# Reading an antibody interface with Eaf

The binder covers a surface of Eaf, a Salmonella phage protein, where helices, strands and loops meet, mixing hydrophobic side chains with acidic and other polar ones. The binder is an antibody Fv with a heavy chain (HC) and a light chain (LC). Every structure and outcome here comes from a computational prediction, with nothing measured in a laboratory.

Target sequence: MSNIDKLNDHELVDLKRDIERELKRRAEGPKITTYYVVSCITDAQHFTDMDCALRCLKRVTEDLMEWVAESPENRDYVNRCTGIVGAKLQVEEMNLDHFNMCVAEKYFDDICYPPETAQ

Starting design: VH: QVQLVQSGAEVKKPGASVKVSCKASGYLPNYDRINWMRQAPGQGLEWMGWIKPYDGETTYADKFQGRVTFTLDTSISTAYMELSRLRSDDTAVYYCARQPPSGSYRPGESFIWGQGTLVTVSS VL: DVVMTQSPLSLPVTLGQPASISCRSSQSLLNFRGNIKLHWYLQKPGQSPQLLIYLASNRDSGVPDRFSGSGSGTDFTLKISRVEAEDVGVYYCMQNFGLPLTFGQGTKLEIK

Numbering runs sequentially along each chain and follows no antibody scheme. Binder residues carry HC or LC, and residues without a prefix belong to the target. Each mutant is made from, and compared with, the incumbent, the best design so far.

## The heavy and light loops

What happens on changing HC Tyr27 to Ile?

Prediction: Expected affinity is about the same, and the starting design stays. In this first heavy loop, tyrosine rests against the target helix at His98 and Met101. Isoleucine keeps both contacts and adds Asp97 as the pose shifts, suggesting that an aromatic ring is not essential here.

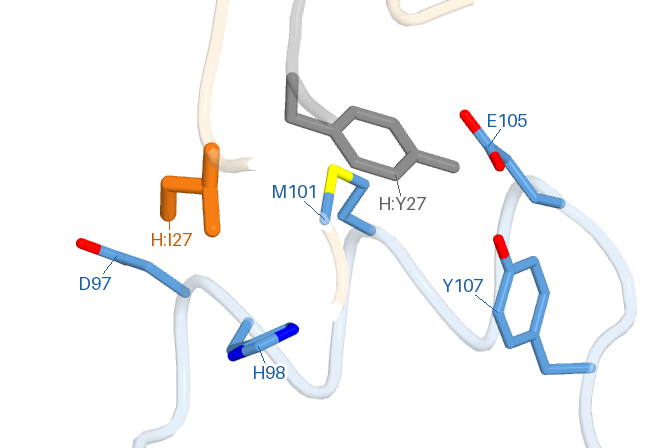
HC Tyr27 to Ile, with the old side chain in gray, the new in orange, and target residues including Asp97, His98 and Met101 in blue. Here and below, any dashes link polar atoms that lie close in one sampled model; only those that persist from model to model count as bonds in the text.

What follows from LC Asn35 to Tyr?

Prediction: The modelled interface holds level, so the mutation is set aside. Neither side chain makes steady contact with the target from this spot in the first light loop, although the pose shifts and contacts change elsewhere.

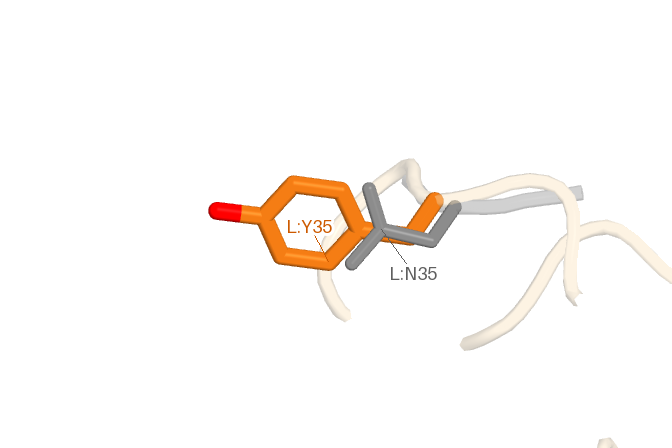
LC Asn35 to Tyr, with no target residue close enough to draw.

How does HC Ser104 to Gly fare?

Prediction: Little change in affinity is expected, and the incumbent stays. Serine, in the third heavy loop, hydrogen-bonds to Asp109 through its backbone and side chain, while glycine only grazes Gln45 and Cys112. New packing by HC Tyr31 in the shifted pose may offset the loss.

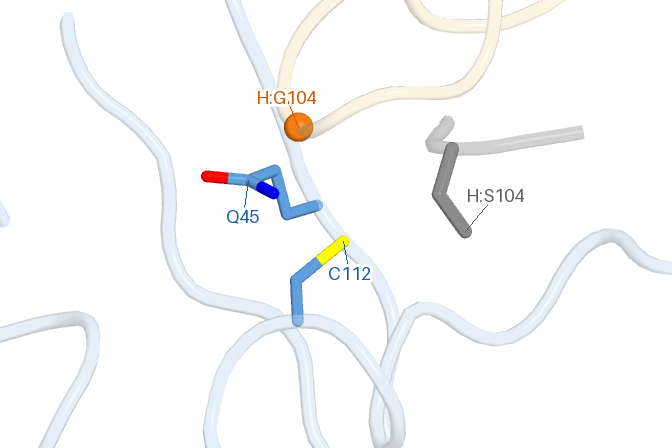
HC Ser104 to Gly near Gln45 and Cys112, with the old binder laid onto the new pose.

What does HC Pro29 to Asn do?

Prediction: It is expected to enhance affinity, and this mutant becomes the incumbent. Asparagine keeps proline's packing against Tyr107 and adds a hydrogen bond to His98, which proline's side chain cannot make. That bond plausibly helps, though the whole pose also moves: HC Arg33 gains a bond to the Thr42 backbone, while LC Asn31 and LC Lys37 let go of Asp43.

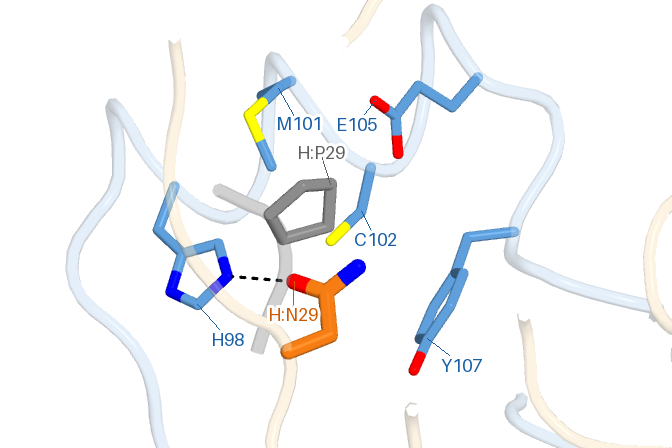
HC Pro29 to Asn beside His98, Met101 and Tyr107.

With HC Asn29 in place, what comes of LC Asn35 to Tyr?

Prediction: The modelled interface deteriorates sharply, and the mutation is dropped. The position still has no steady target contact, so local chemistry offers no explanation. Farther away, HC Tyr31 loses contact with Ala44 and its bond to Gln90. A mutation tolerated in one background can be costly in another.

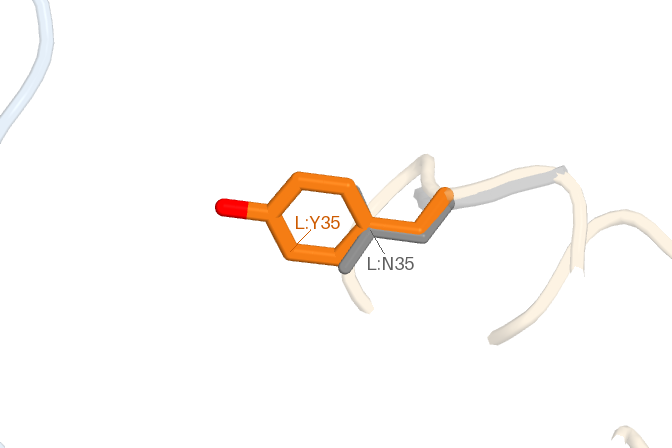
LC Asn35 to Tyr, with no target residue within drawing range.

What about HC Gly56 to Asp together with HC Ser104 to Arg?

Prediction: The modelled interface improves, and both mutations are carried forward. In the incumbent, HC Ser104 only brushes Ala44, Gln45 and Asp109. Arginine lies against Asp109 and hydrogen-bonds to it through its own backbone. A positive side chain may suit this acidic loop, although no salt bridge appears. HC position 56, in the second heavy loop, has no steady contact before or after, but neither mutation can be credited alone.

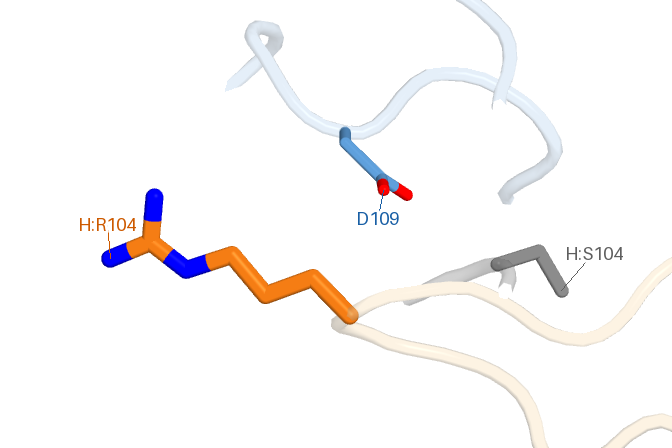
HC Ser104 to Arg beside Asp109, with the old binder superposed on the new pose.

## Around the target's Tyr77 and Glu92

How does the design respond to LC Asn31 to His?

Prediction: This is expected to reduce affinity and is not kept. Asparagine scarcely reaches Trp67, whereas histidine packs against Tyr77 and hydrogen-bonds to it. Across the interface, however, HC Arg104 and HC Tyr105 lose their packing against Asp109, which may outweigh the local gain.

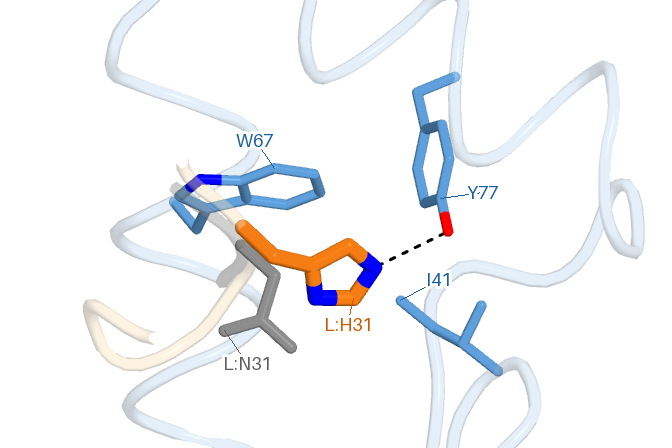
LC Asn31 to His near Ile41, Trp67 and Tyr77.

What is the effect of HC Tyr31 to Phe?

Prediction: The modelled interface deteriorates greatly, so tyrosine stays. Its ring sits against Val37, Ala44, His46 and Glu92 on the target's strands, and it hydrogen-bonds to Gln90 and Glu92. Phenylalanine, lacking the hydroxyl, loses both bonds and settles among Tyr35, His46, Met94, Cys102, Tyr107 and Phe108. A polar group probably holds the ring in place, and the new hydrophobic contacts seem a poor substitute.

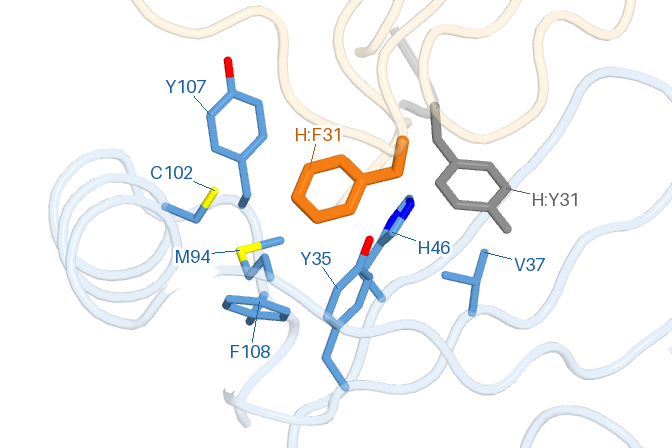
HC Tyr31 to Phe among target residues including Tyr35, His46, Met94 and Phe108.

## The third heavy loop

What happens with HC Gly103 to Asn plus LC Asn35 to Tyr?

Prediction: The pair is expected to reduce affinity, and neither is retained. Glycine only skims Asp109, while the new asparagine bonds to the backbone of Lys106 and Tyr107. LC Tyr35 again finds no steady partner. Elsewhere, HC Asn29 loses its bond to Tyr107 and HC Tyr31 its packing against Glu92. Either mutation, or both, could be responsible.

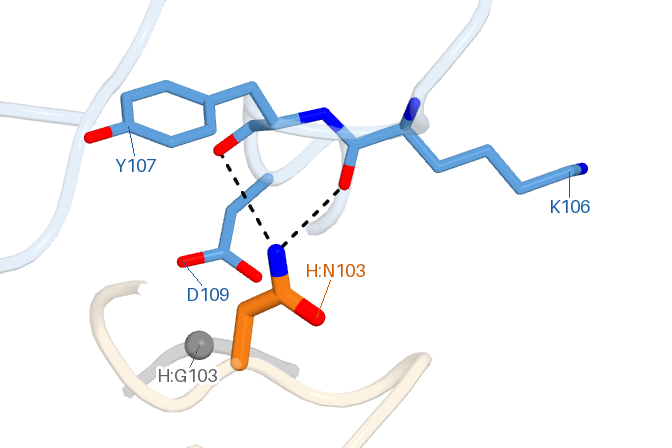
HC Gly103 to Asn beside Lys106, Tyr107 and Asp109.

What comes of HC Glu109 to Asp?

Prediction: The modelled interface is about as good as before, and the incumbent stands. The mutation shortens the side chain but keeps its charge, and neither version steadily touches the target. Gains and losses elsewhere appear to balance.

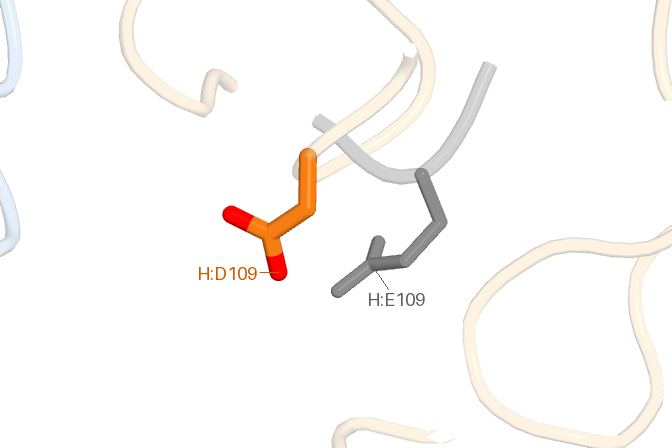
HC Glu109 to Asp, with no target residue near enough to show.

## The heavy loops around Glu92 and Tyr107

How does HC Tyr31 to His fare?

Prediction: It is expected to enhance affinity slightly and joins the incumbent. Histidine preserves the packing against Val37, Ala44, His46 and Glu92, along with the hydrogen bond to Glu92. The bond to Gln90 goes, while neighbouring HC Asn30 gains one to Glu92. Taken with the phenylalanine mutant, this suggests that the site prefers a ring able to bond to Glu92.

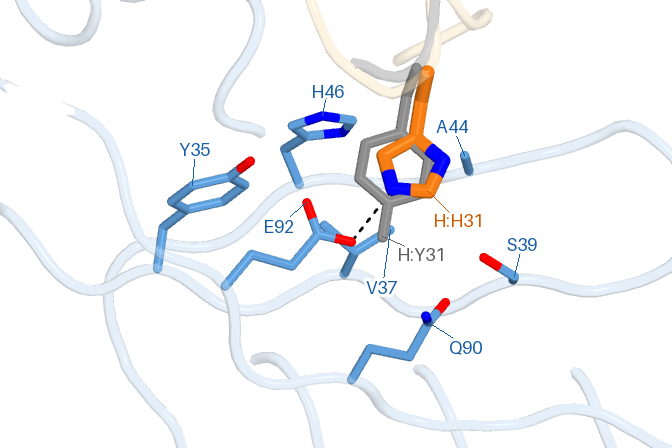
HC Tyr31 to His near Val37, Ala44, His46, Gln90 and Glu92.

What follows from HC Asn29 to Gln with HC Arg104 to Ser?

Prediction: The modelled interface deteriorates, and the pair is dropped. Glutamine, one carbon longer, still bonds to His98 and lies against Tyr107, but loses asparagine's hydrogen bond to Tyr107. Serine keeps arginine's contacts with Asp109, adds a side-chain bond to it and touches Cys112. The lost bond or the lost positive charge may matter, but this mutant cannot separate them.

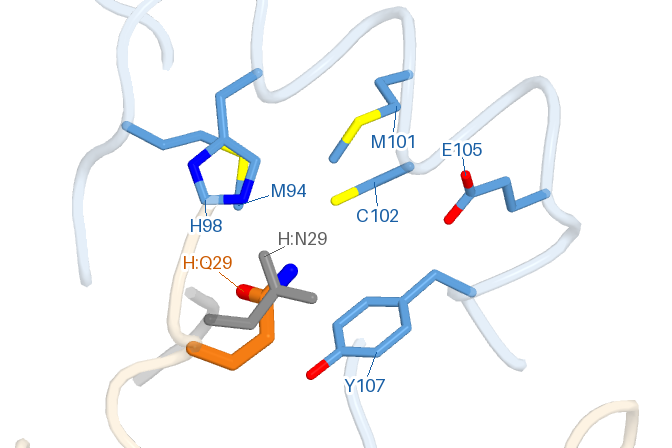
HC Asn29 to Gln with target residues including His98, Cys102 and Tyr107.

What about HC Asp32 to Phe combined with HC Arg106 to Tyr?

Prediction: Together they are expected to reduce affinity greatly, and the incumbent stays. Phenylalanine trades aspartate's hydrogen bond to Tyr107 for packing against His46 and Tyr107. Arginine lies along Lys106 and Tyr107 and bonds to the Lys106 backbone, whereas tyrosine makes only glancing contact with Gln45, Asp109 and Cys112. The pose shifts, and HC Asn29 loses its bond to His98. Removing polar anchors is a plausible cause, with each mutation's share unknown.

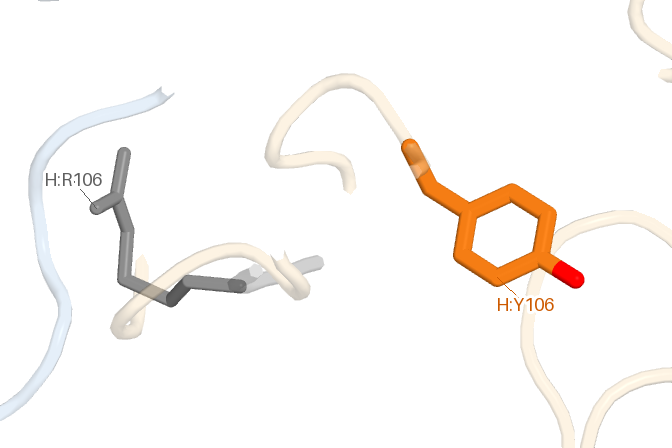
HC Arg106 to Tyr, with the old binder laid onto the new pose and no target residue close enough to draw.

What does HC Asn29 to Leu do?

Prediction: The modelled interface deteriorates severely, so asparagine is retained. Leucine is similar in size and packs against Met101, Cys102 and Tyr107, but its side chain cannot make the hydrogen bonds to His98 and Tyr107. As with proline, nonpolar contact alone seems to serve this position less well than asparagine's amide.

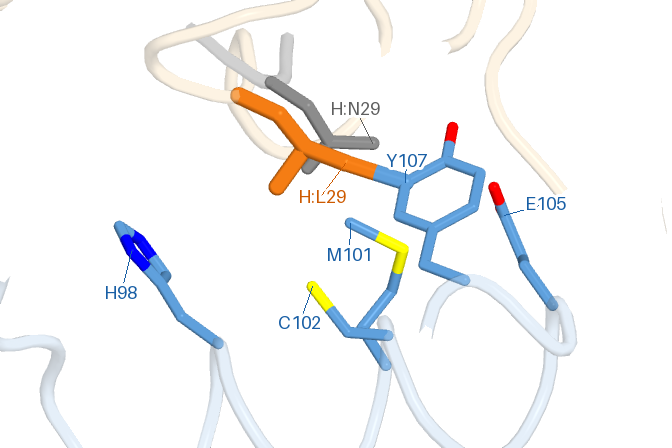
HC Asn29 to Leu beside His98, Met101, Cys102 and Tyr107.

What is the effect of HC Pro100 to Arg?

Prediction: This mutation is expected to reduce affinity and is set aside. Proline rests against Tyr107, while arginine instead forms a salt bridge with Glu105. Meanwhile HC Arg98 loses its own bridge to Glu105, and HC Asp32 and HC Arg106 lose contacts with Tyr107. The new bridge appears merely to replace an existing one, at the cost of the hold on Tyr107.

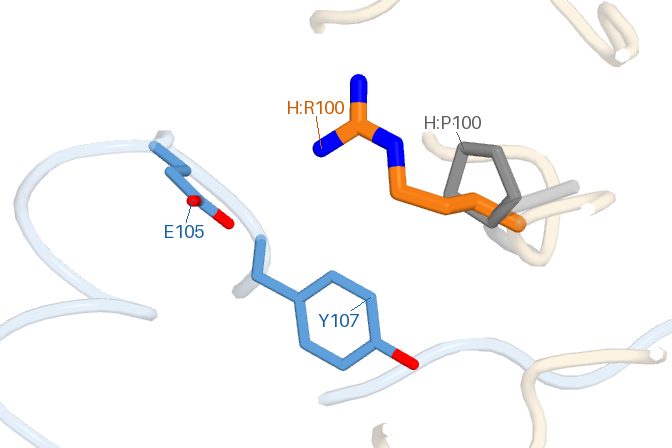
HC Pro100 to Arg near Glu105 and Tyr107.

How does the design respond to HC Leu28 to Gly?

Prediction: The modelled interface deteriorates, and leucine stays. Leucine has only faint contact with His98, and glycine gains a backbone hydrogen bond to it. Yet the pose shifts, and HC Asn29 loses its bond to His98 and its packing against Tyr107. Glycine's flexibility may unsettle the loop that positions this neighbour.

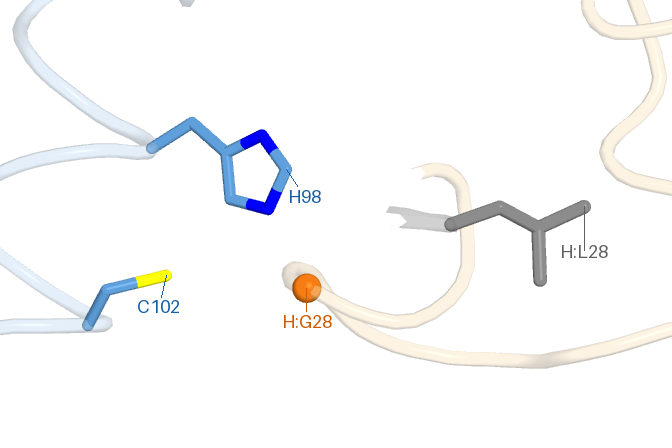
HC Leu28 to Gly near His98 and Cys102, with the old binder superposed on the new pose.

What happens on changing HC Arg106 to Asn?

Prediction: The change is expected to reduce affinity, so the incumbent remains. Asparagine keeps the contacts with Lys106 and adds a bond to the Glu105 backbone, but no longer lies against Tyr107. HC Pro100 also loses Tyr107, and HC Arg104 loses Asp109 while coming close to the like-charged Arg59. The longer HC Arg106 may help seat the whole loop.

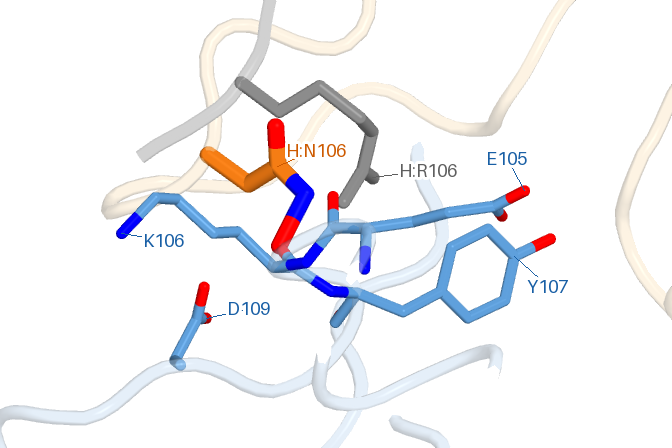
HC Arg106 to Asn beside Glu105, Lys106, Tyr107 and Asp109.

## The whole interface

The best design overall carries HC Pro29 to Asn, HC Tyr31 to His, HC Gly56 to Asp and HC Ser104 to Arg, with the light chain unchanged. Its modelled interface improves greatly on the start, though confidence in that interface is moderate.

Final design: VH: QVQLVQSGAEVKKPGASVKVSCKASGYLNNHDRINWMRQAPGQGLEWMGWIKPYDDETTYADKFQGRVTFTLDTSISTAYMELSRLRSDDTAVYYCARQPPSGRYRPGESFIWGQGTLVTVSS VL: DVVMTQSPLSLPVTLGQPASISCRSSQSLLNFRGNIKLHWYLQKPGQSPQLLIYLASNRDSGVPDRFSGSGSGTDFTLKISRVEAEDVGVYYCMQNFGLPLTFGQGTKLEIK

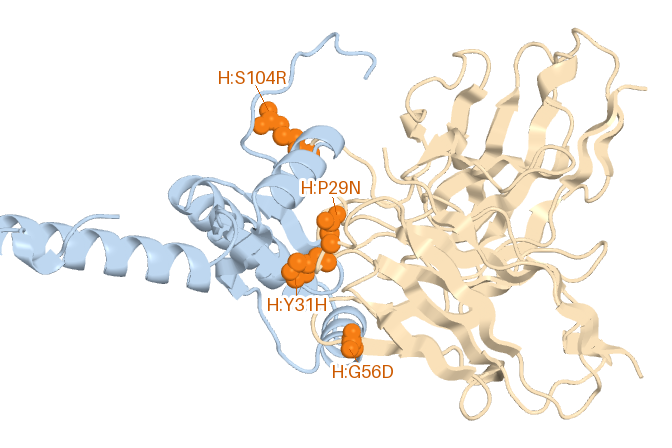
The final complex, with the target in pale blue, the binder in pale orange and side chains that differ from the start as orange spheres.

## What the Eaf surface wants

In the first heavy loop, the predictions favor well-placed polar groups: a short amide at HC position 29 for His98 and Tyr107, and a ring at HC position 31 that bonds to Glu92, with histidine slightly ahead of tyrosine. HC position 27 accepts tyrosine or isoleucine against the helix, at least in the starting background.

Around Tyr107, they favor keeping the compact ring of HC Pro100 and the long side chain of HC Arg106. The polar HC Asp32 also meets Tyr107, and HC Arg104 meets Asp109, though the evidence for both comes from paired mutations.

In the light chain, the aromatic LC Phe32 covers a hydrophobic patch including Ile41, Val60, Leu64 and Trp67. LC Arg33 forms a salt bridge with Asp63, and LC Phe97 lies against Trp67 and Tyr77. These binder positions are never varied, so their roles rest on modelled contacts alone.

The predictions disfavor purely hydrophobic replacements at HC positions 29 and 31, glycine at HC position 28, histidine at LC position 31 and, once HC Asn29 is present, tyrosine at LC position 35. Above all, they favor preserving the network around Glu92, His98, Tyr107 and Asp109 over adding a local contact that disturbs it.